# Designing a minibinder against a YtkA-like domain

The target was a YtkA-like domain-containing protein from Silvibacterium bohemicum, possibly just one domain of it. The site was a face of beta strands with adjoining loops, where hydrophobic side chains lay among charged ones. All structures and binding outcomes described here came from computation, not measurement.

Target sequence: MVNASLLLLAEALAMTACHRTRPIDDAGISIQQRITPQPPRVGPASVAIQLSDAAARPVEAVRITVEADMSHPGMSPVFAEARKEKPGDYLATLNLNMGGDWVVLTHVELPGGKKLERQMDLRGVASR

Starting binder, 64 residues: MEFLEDYPEEFQEFARDRQRRYRRVNPDVELTKENLIEMLIAYIENAADPGEKERYERFLRELQ

This is the structural model for those sequences.
């Protein structure tokens, strides 16, 4: 039985750096979002939002507004203000008033006036 | 959105950013001038920051 492990490595295509195309992210603040119920359906939906920095410490926002749009333009957006549950944790309630696909945009205002946006895509919101 | 070429660059960036967001979910979306007018009206109504409200009002005037 021969141990043959000799092939030269040809994996020179470790191309990798699909760098993010966003310009400088705002100081490495992470915005994580979760919507309940899952899967989403027509009616009230809760959007939990967590803000943290690169060291995973909670980040405080001055204001967080959640905007929800149907993926077919021509409908007015729905807006909800998030309330702080504890440092770094926020909750908003949206009224998803139709089934289908939605774009959810979370707008975060930080101390000092800096503003961030984060999109969450909802596909297939059930009619009932 | 060919109609954008005659508008200030700040407005063009706004409109293209909105279309890009919709196209993540529906790649065939093409925002119209009327779509942008309706969005701007809603944004003005819901803006808490006076500077943002003024910016959106300026954009809306461009379209009217």
């Amino acid at each position: 039985m021969v141990n043959a492990s000799l092939l030269l490595l040809a994996e020179a295509l470790a191309m990798t750096a699909c760098h993010r195309t966003r310009p400088i992210d705002d100081a490495g603040i992470s915005i994580q979002q979760r919507i309940t119920p899952q899967p989403p359906r027509v009616g009230p939906a809760s959007v939990a939002i967590q803000l943290s920095d690169a060291a995973a410490r909670p980040v405080e926002a001055v204001r967080i507004t959640v905007e929800a749009d149907m993926s077919h333009p021509g409908m007015s957006p729905v807006f909800a203000e998030a309330r702080k549950e504890k440092p770094g944790d926020y909750l908003a309630t949206l009224n998803l008033n139709m089934g289908g696909d939605w774009v959810v945009l979370t707008h975060v205002e930080l101390p000092g006036g800096k503003k961030l946006e984060r999109q969450m895509d909802l596909r297939g919101v059930a009619s009932r | 959105m060919e109609f954008l070429e005659d508008y200030p660059e700040e407005f063009q960036e706004f409109a293209r950013d909105r279309q890009r967001r919709y196209r993540r979910v529906n790649p065939d979306v093409e925002l119209t001038k009327e779509n942008l007018i309706e969005m701007l009206i809603a944004y003005i109504e819901n803006a808490a920051d006076p500077g943002e409200k003024e910016r959106y009002e300026r954009f809306l005037r461009e379209l009217q």

At the start, the binder's helix 2 lay across target Val103, Leu105, Glu117, Gln119 and Asp121. Helix 3 met target Glu67, Pro77 and Phe79, and the loop after it reached target Arg63 and Lys115. Every change was made in the binder, and each variant was compared with the parent sequence, the best design up to that point.

## Helices 2 and 3 against the sheet

Arg24 to Ser, together with Met39 to Thr, was predicted to strengthen binding. Ser24 gave up the arginine's salt bridge to target Asp121 but hydrogen-bonded to both Asp121 and Gln119, keeping a backbone bond to Arg123. Thr39 only grazed target Pro77, while binder Arg18 switched from target Glu117 to Glu67 and Asp69. A short polar residue may have seated helix 2 better. Both changes were carried forward.

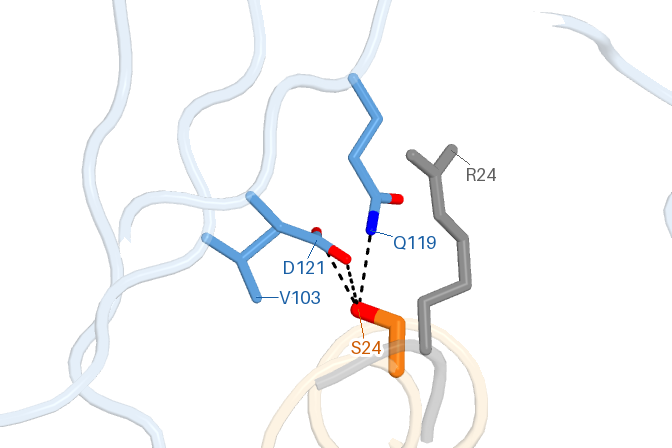
Binder Arg24 to Ser beside target Val103, Gln119 and Asp121, with the old side chain gray, the new one orange and target residues blue. Dashes in these pictures mark polar contacts in a single prediction; a bond that most other predictions lack is treated as absent in the text.

With Arg21 to Lys, Tyr43 to Arg and Ala48 to Val, predicted binding was essentially unchanged, and the parent sequence stayed. Lys21 preserved the salt bridge to target Glu117, and Val48 still touched target Arg63. Arg43 traded the tyrosine's hydrogen bond and packing for a salt bridge to target Glu67, perhaps an even exchange.

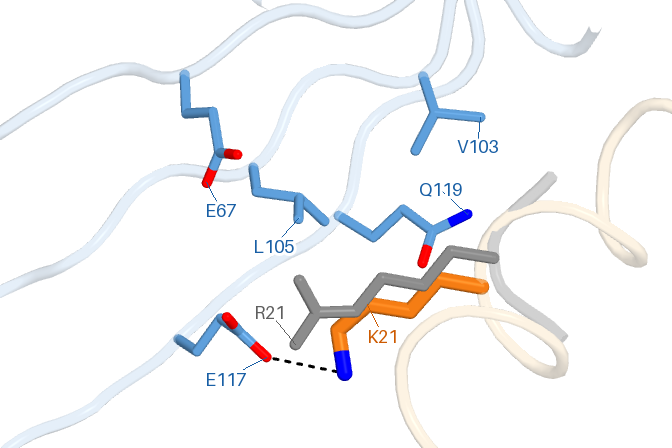
Binder Arg21 to Lys, with target Val103, Leu105, Glu117 and Gln119.

Asn35 to Tyr and Asn46 to His also left predicted binding about the same and were not kept. Tyr35 lost the asparagine's contact with target Pro73 and only brushed that loop. His46 rested against target Phe79, as the asparagine had.

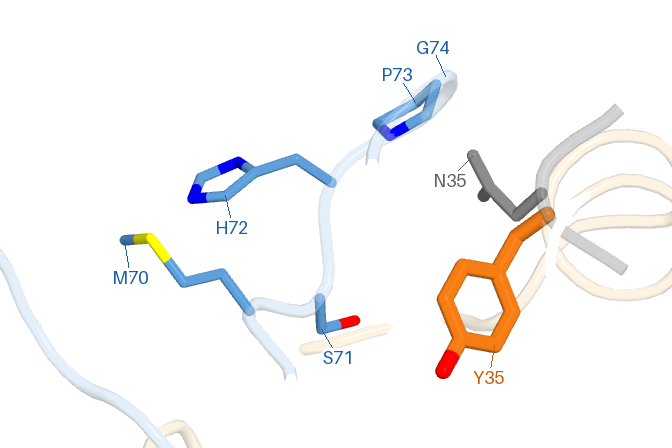
Binder Asn35 to Tyr beside the target loop from Met70 to Gly74.

A variant carrying Thr39 to Val and Ala42 to Trp was predicted to bind more weakly. Val39 had no steady partner. Trp42 reached target Thr65 and Phe79 in place of Pro77, and binder Val25 lost its backbone bond to target Arg123. The large ring may have disturbed the fit, and the pair was dropped.

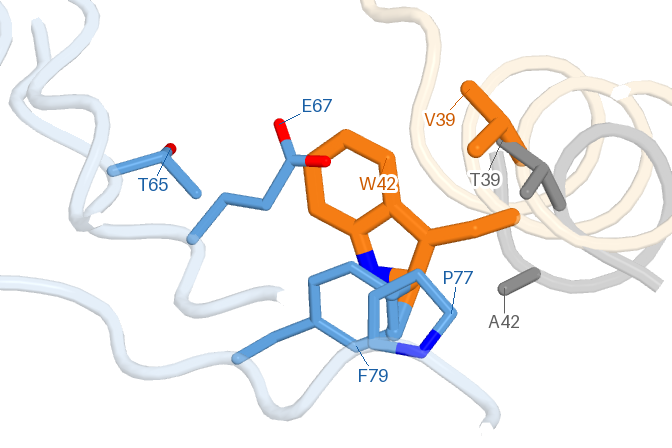
Binder Ala42 to Trp and Thr39 to Val, with target Thr65, Glu67, Pro77 and Phe79.

## The binder's loops and the middle of helix 2

Changing Val29 to Ile and Ala48 to Trp made no appreciable difference to predicted binding. Ile29 touched target Ser71 instead of Pro73, and Trp48 added target Glu109 to the existing Arg63 contact. Extra bulk at these edges apparently offered little, and neither change was retained.

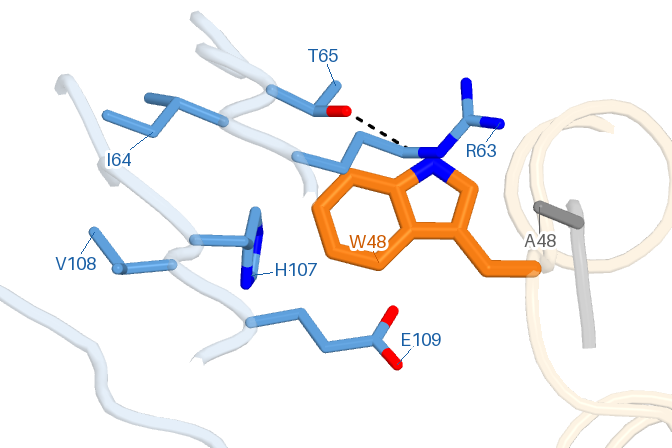
Binder Ala48 to Trp near target Arg63, Thr65, His107 and Glu109.

Predicted binding improved with Arg21 to Ile and Val25 to Ile. Position 21 lost its salt bridge to target Glu117 but now covered Val103 as well as Leu105. Ile25 kept the valine's packing partners, including target Val103, though not its backbone bond to Arg123. Burying this hydrophobic patch under branched aliphatic side chains plausibly outweighed the lost polar bonds. This became the parent sequence.

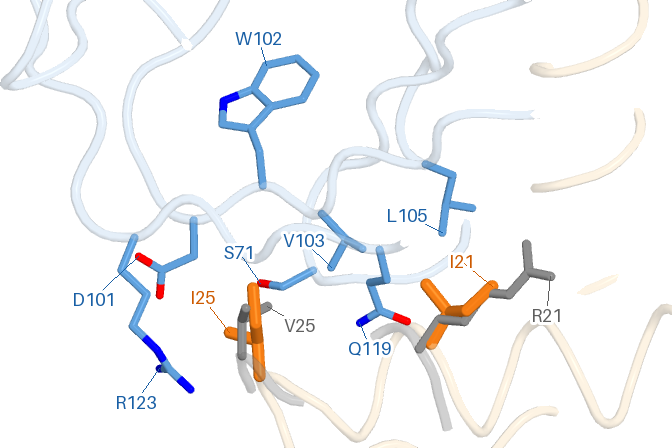
Binder Val25 to Ile and Arg21 to Ile, with target Asp101, Val103, Leu105 and Arg123.

Ser24 to Tyr, Ile25 to His and Glu38 to Ser together were predicted to weaken binding. Tyr24 lay against target Val103 and Asp121 without any of the serine's hydrogen bonds. His25 bonded to target Asp121 and the Trp102 backbone but left Val103, while Ser38 stayed peripheral. Swapping the polar and hydrophobic roles of positions 24 and 25 seemed a poor trade, and the parent sequence stood.

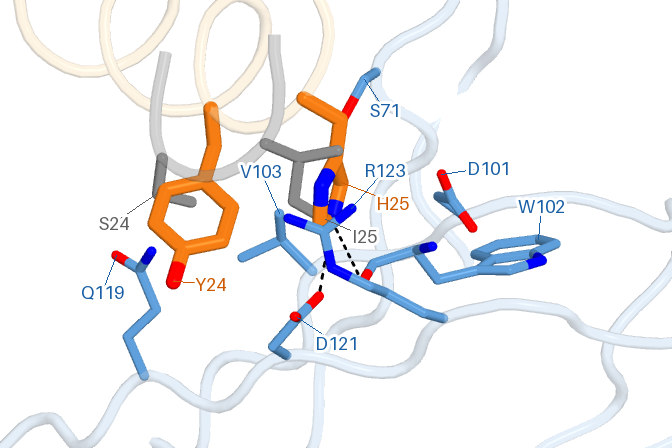
Binder Ile25 to His and Ser24 to Tyr, with target Trp102, Val103, Gln119 and Asp121.

## The loop after helix 3 and its surroundings

The pairing of Asn46 to His with Ala47 to Phe was predicted to weaken binding greatly and was discarded. Where the alanine had only skimmed target Phe79, Phe47 met Thr65, Glu67, Phe79 and His107. His46 kept Phe79, left Pro77 and made a backbone bond to target Arg63. The binder shifted, losing hydrogen bonds to target Gln119 and Gly74, but the contacts did not clearly explain so large a decline.

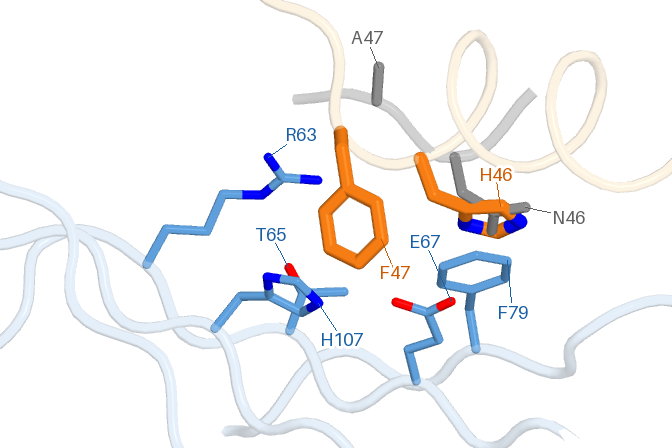
Binder Ala47 to Phe and Asn46 to His, with the old binder laid onto the new pose, near target Arg63, Thr65, Glu67, Phe79 and His107.

A variant combining Tyr22 to Leu, Ala47 to Phe and Ala48 to Asp was predicted to bind far more tightly. Phe47 settled against target Thr65, Phe79 and His107, and Asp48 formed a salt bridge with target Arg63. Leu22 largely withdrew from the target's Ser71 to Pro73 stretch, where the tyrosine had rested.

The binder shifted again and lost the same hydrogen bonds as in the previous variant, so those losses were unlikely to explain that decline alone. With Phe47 present in both variants, its value apparently depended on the accompanying residues. All three changes entered the parent sequence.

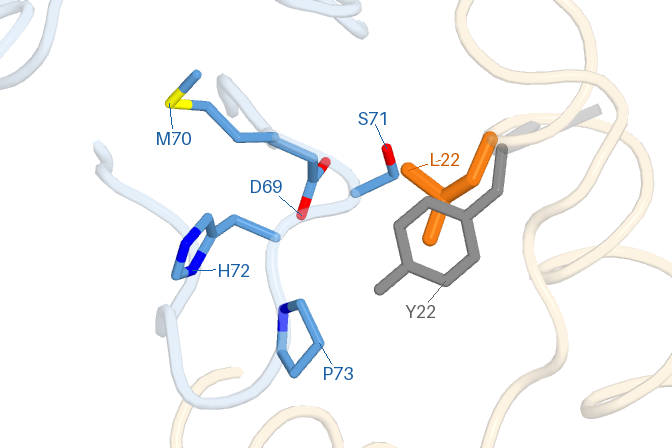
Binder Tyr22 to Leu beside the target residues from Asp69 to Pro73.

Ile21 to Arg with Asn46 to Phe reduced predicted binding. Arg21 regained the salt bridge to target Glu117 but no longer covered Val103, while Phe46 added target Thr65 to its Phe79 contact. The result again suggested that hydrophobic cover suited position 21 better than charge, although Phe46 could have contributed. Neither change was kept.

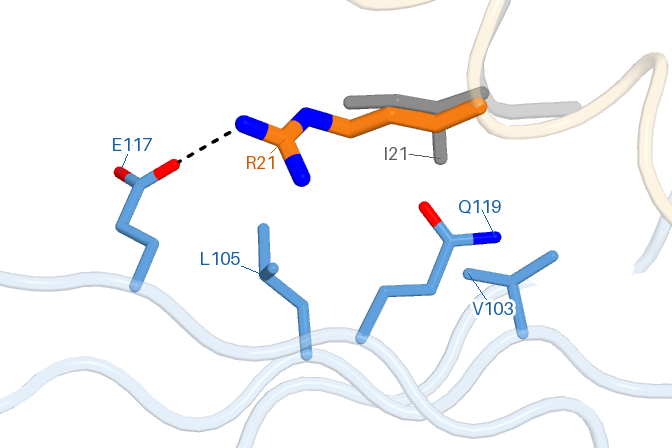
Binder Ile21 to Arg, with target Val103, Leu105, Glu117 and Gln119.

## The rim and core of the site

Glu38 to Asn and Glu52 to Asp were together predicted to strengthen binding. Asp52 formed a salt bridge with target Lys115, which the longer glutamate had merely touched. Asn38 remained in light contact with the target's Gly74 loop, and binder Thr39 now rested on target Pro77. Better placement of the negative charge was a plausible cause, and both changes were adopted.

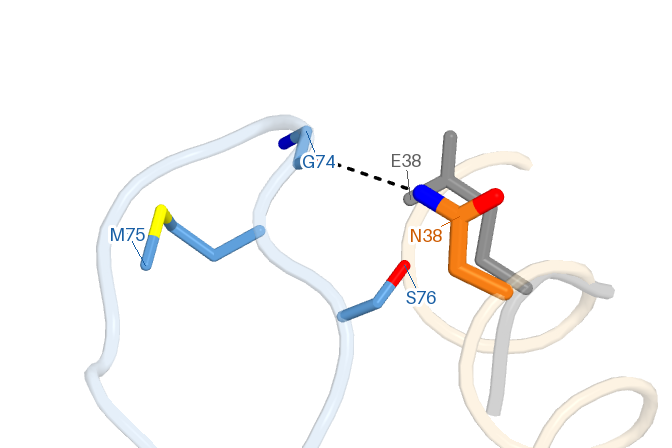
Binder Glu38 to Asn near target Gly74, Met75 and Ser76.

Predicted binding was reduced by Asn38 to Asp and Phe47 to Val, so the parent sequence remained. Val47 only grazed target Arg63, abandoning Thr65, Phe79 and His107, probably because it was too short to span them. Asp38 just brushed target Ser76, and binder Thr39 lost target Pro77.

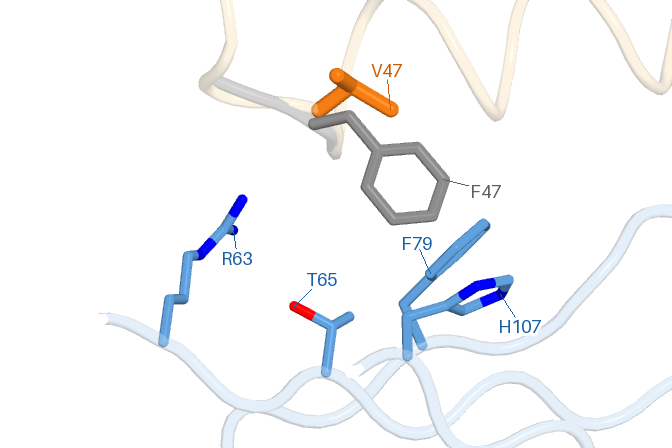
Binder Phe47 to Val, with target Arg63, Thr65, Phe79 and His107.

Introducing Arg18 to Phe and Ala42 to Phe reduced predicted binding sharply. Phe18 touched target Asp69 but could not replace the arginine's salt bridges to Glu67 and Asp69. Phe42 spread over target Ser76, Pro77 and Phe79, while binder Thr39 lost Pro77. Uncompensated acidic groups and crowding at position 42 were both plausible costs. The variant was set aside.

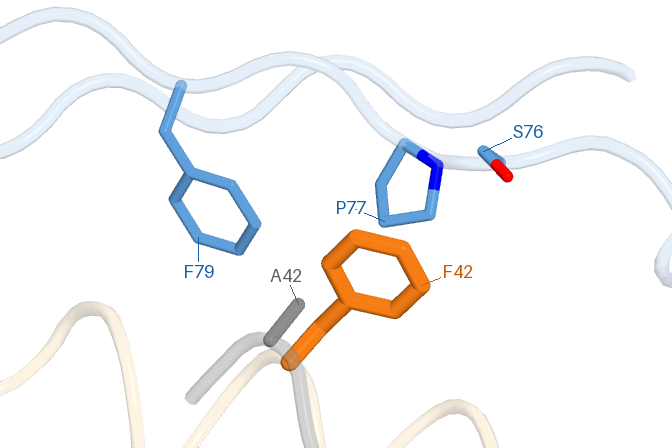
Binder Ala42 to Phe, with target Ser76, Pro77 and Phe79.

The variant with Ser24 to Gly and Phe47 to Tyr was predicted to bind much more weakly and was not kept. Gly24 retained the backbone bond to target Arg123 but had no side chain for Gln119 and Asp121; glycine also tends to destabilize helices. Tyr47 hydrogen-bonded to target Glu67 and His107 but lost Thr65. The new bonds evidently did not make up for the losses.

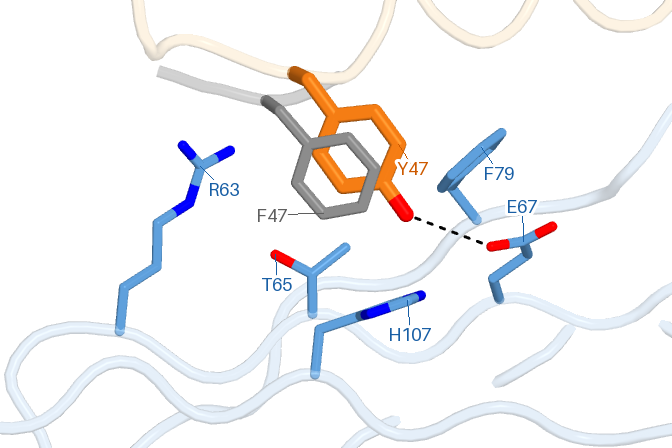
Binder Phe47 to Tyr, with target Thr65, Glu67, Phe79 and His107.

## Charged and aromatic contacts across the sheet

Ser24 to Asp, Tyr43 to Asn and Asp48 to Tyr brought a large reduction in predicted binding. Asp24 still bonded to target Gln119 but put a negative charge beside Asp121. Asn43 scarcely reached target Glu67 and Phe79, both of which the tyrosine had engaged, and Tyr48 lost the salt bridge to target Arg63. Any of these could have hurt, and none was carried forward.

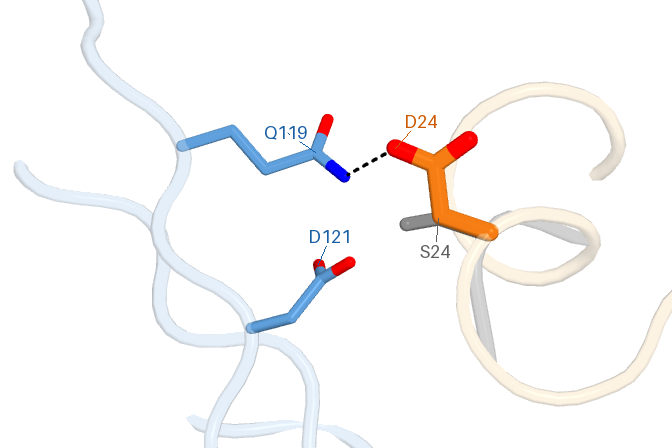
Binder Ser24 to Asp beside target Gln119 and Asp121.

With Ile21 to Phe and Tyr43 to Asp, the binder was predicted to bind far more weakly. Phe21 kept target Val103 and Leu105 and extended to Asp69, Val104 and Gln119. Asp43 replaced the tyrosine's hydrogen bond to target Glu67 with a like charge and lost Phe79. Repulsion was a likely cost, though the larger ring at 21 may also have fitted poorly. The parent sequence was retained.

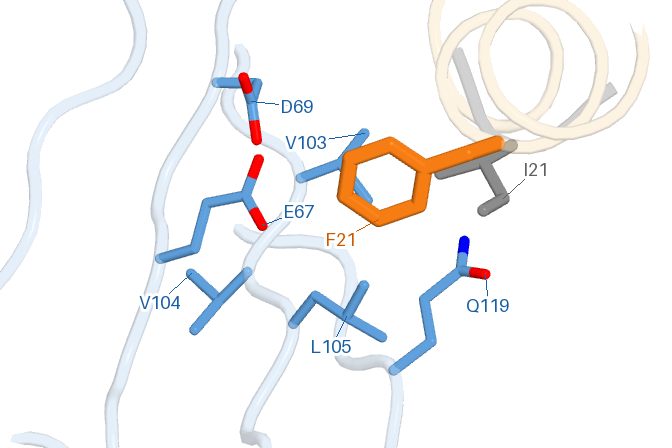
Binder Ile21 to Phe, with target Asp69, Val103, Val104, Leu105 and Gln119.

Ala42 to Ser and Asn46 to Glu left predicted binding roughly unchanged and were not adopted. Ser42 stayed on target Pro77 and also touched Phe79. Glu46 gained a salt bridge to target Arg63, but binder Asp48 lost its packing there, so the two acids may have competed for one partner.

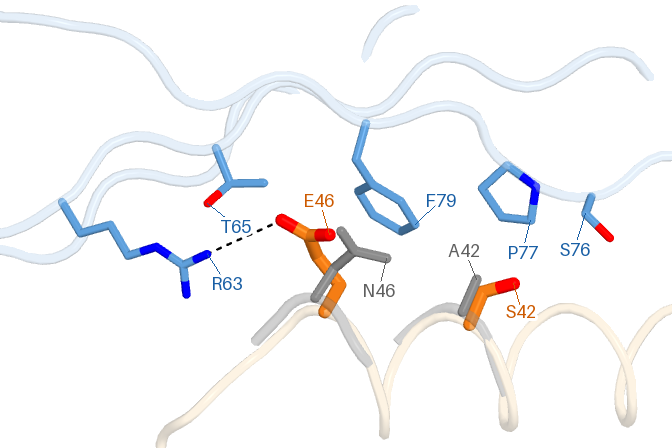
Binder Asn46 to Glu and Ala42 to Ser, with target Arg63, Thr65, Pro77 and Phe79.

The combination of Asn26 to Asp, Phe47 to Ile and Asp52 to Val was predicted to weaken binding substantially. Asp26 preserved the hydrogen bond to target Ser71, but neither Ile47 nor Val52 held a steady contact. Losing the aromatic packing and the Asp52 salt bridge to target Lys115 probably loosened this end of the interface. The changes were dropped.

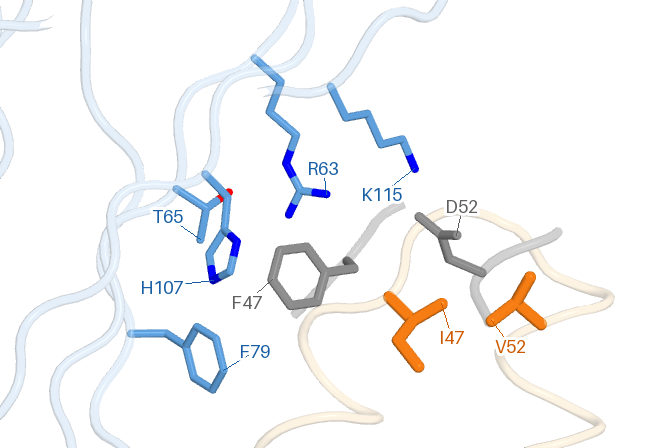
Binder Phe47 to Ile and Asp52 to Val, with target Thr65, Phe79, His107 and Lys115.

Predicted binding was greatly reduced by Ile21 to Phe together with Phe47 to Tyr. Phe21 again spread beyond target Val103 and Leu105, while Tyr47 only skimmed target Arg63, Phe79 and His107. Both new residues were slightly to moderately larger than the old ones and may have prevented close seating. Neither was ever tested alone, and neither was kept.

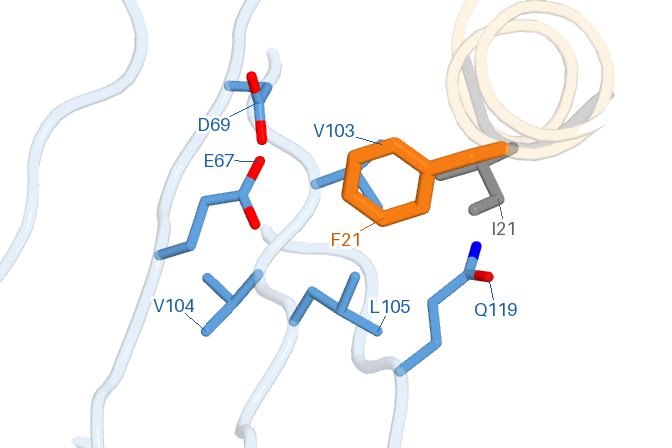
Binder Ile21 to Phe among target Glu67, Asp69, Val103, Leu105 and Gln119.

## What the target wants from a binder

The best design was the variant that introduced Asn38 and Asp52, and it also carried Ile21, Leu22, Ser24, Ile25, Thr39, Phe47 and Asp48. It was predicted to bind far more tightly than the starting binder, with a confidently modelled interface.

Final sequence: MEFLEDYPEEFQEFARDRQRILRSINPDVELTKENLINTLIAYIENFDDPGDKERYERFLRELQ

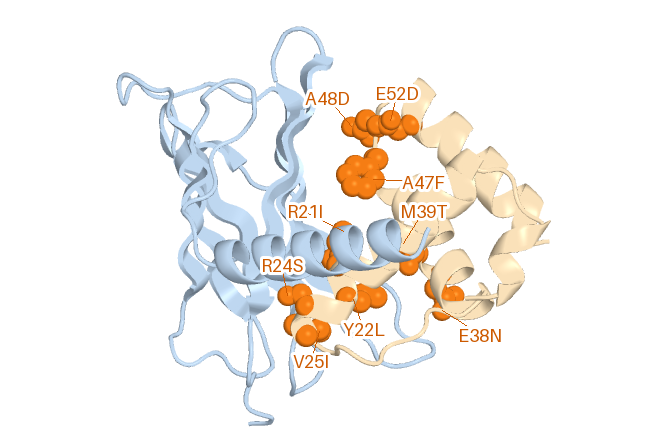
The final complex, with the target pale blue, the binder pale orange and side chains that differ from the start as orange spheres.

Because changes always came in groups, the preferences at individual positions remained inferences. On helix 2, the predictions favored isoleucines at 21 and 25 over the target's Val103 patch, serine at 24 bonding to target Gln119 and Asp121, and arginine at 18 facing target Glu67 and Asp69.

On helix 3, they favored a small residue at 42 against target Pro77, and a side chain at 43 able to bond to target Glu67, such as tyrosine or arginine. Beyond that helix, they favored phenylalanine at 47 against target Thr65, Phe79 and His107, accompanied by Leu22 and Asp48. Aspartates at 48, 49 and 52 complemented target Arg63 and Lys115.

The predictions argued against acids at 24 or 43, where they faced target acids, and against aromatic rings at 21 or 42. Once Phe47 was established, variants replacing it with valine, isoleucine or tyrosine all had weaker predicted binding. Overall, the predictions favored well-sized hydrophobic side chains bordered by matching charges over simply adding contact area.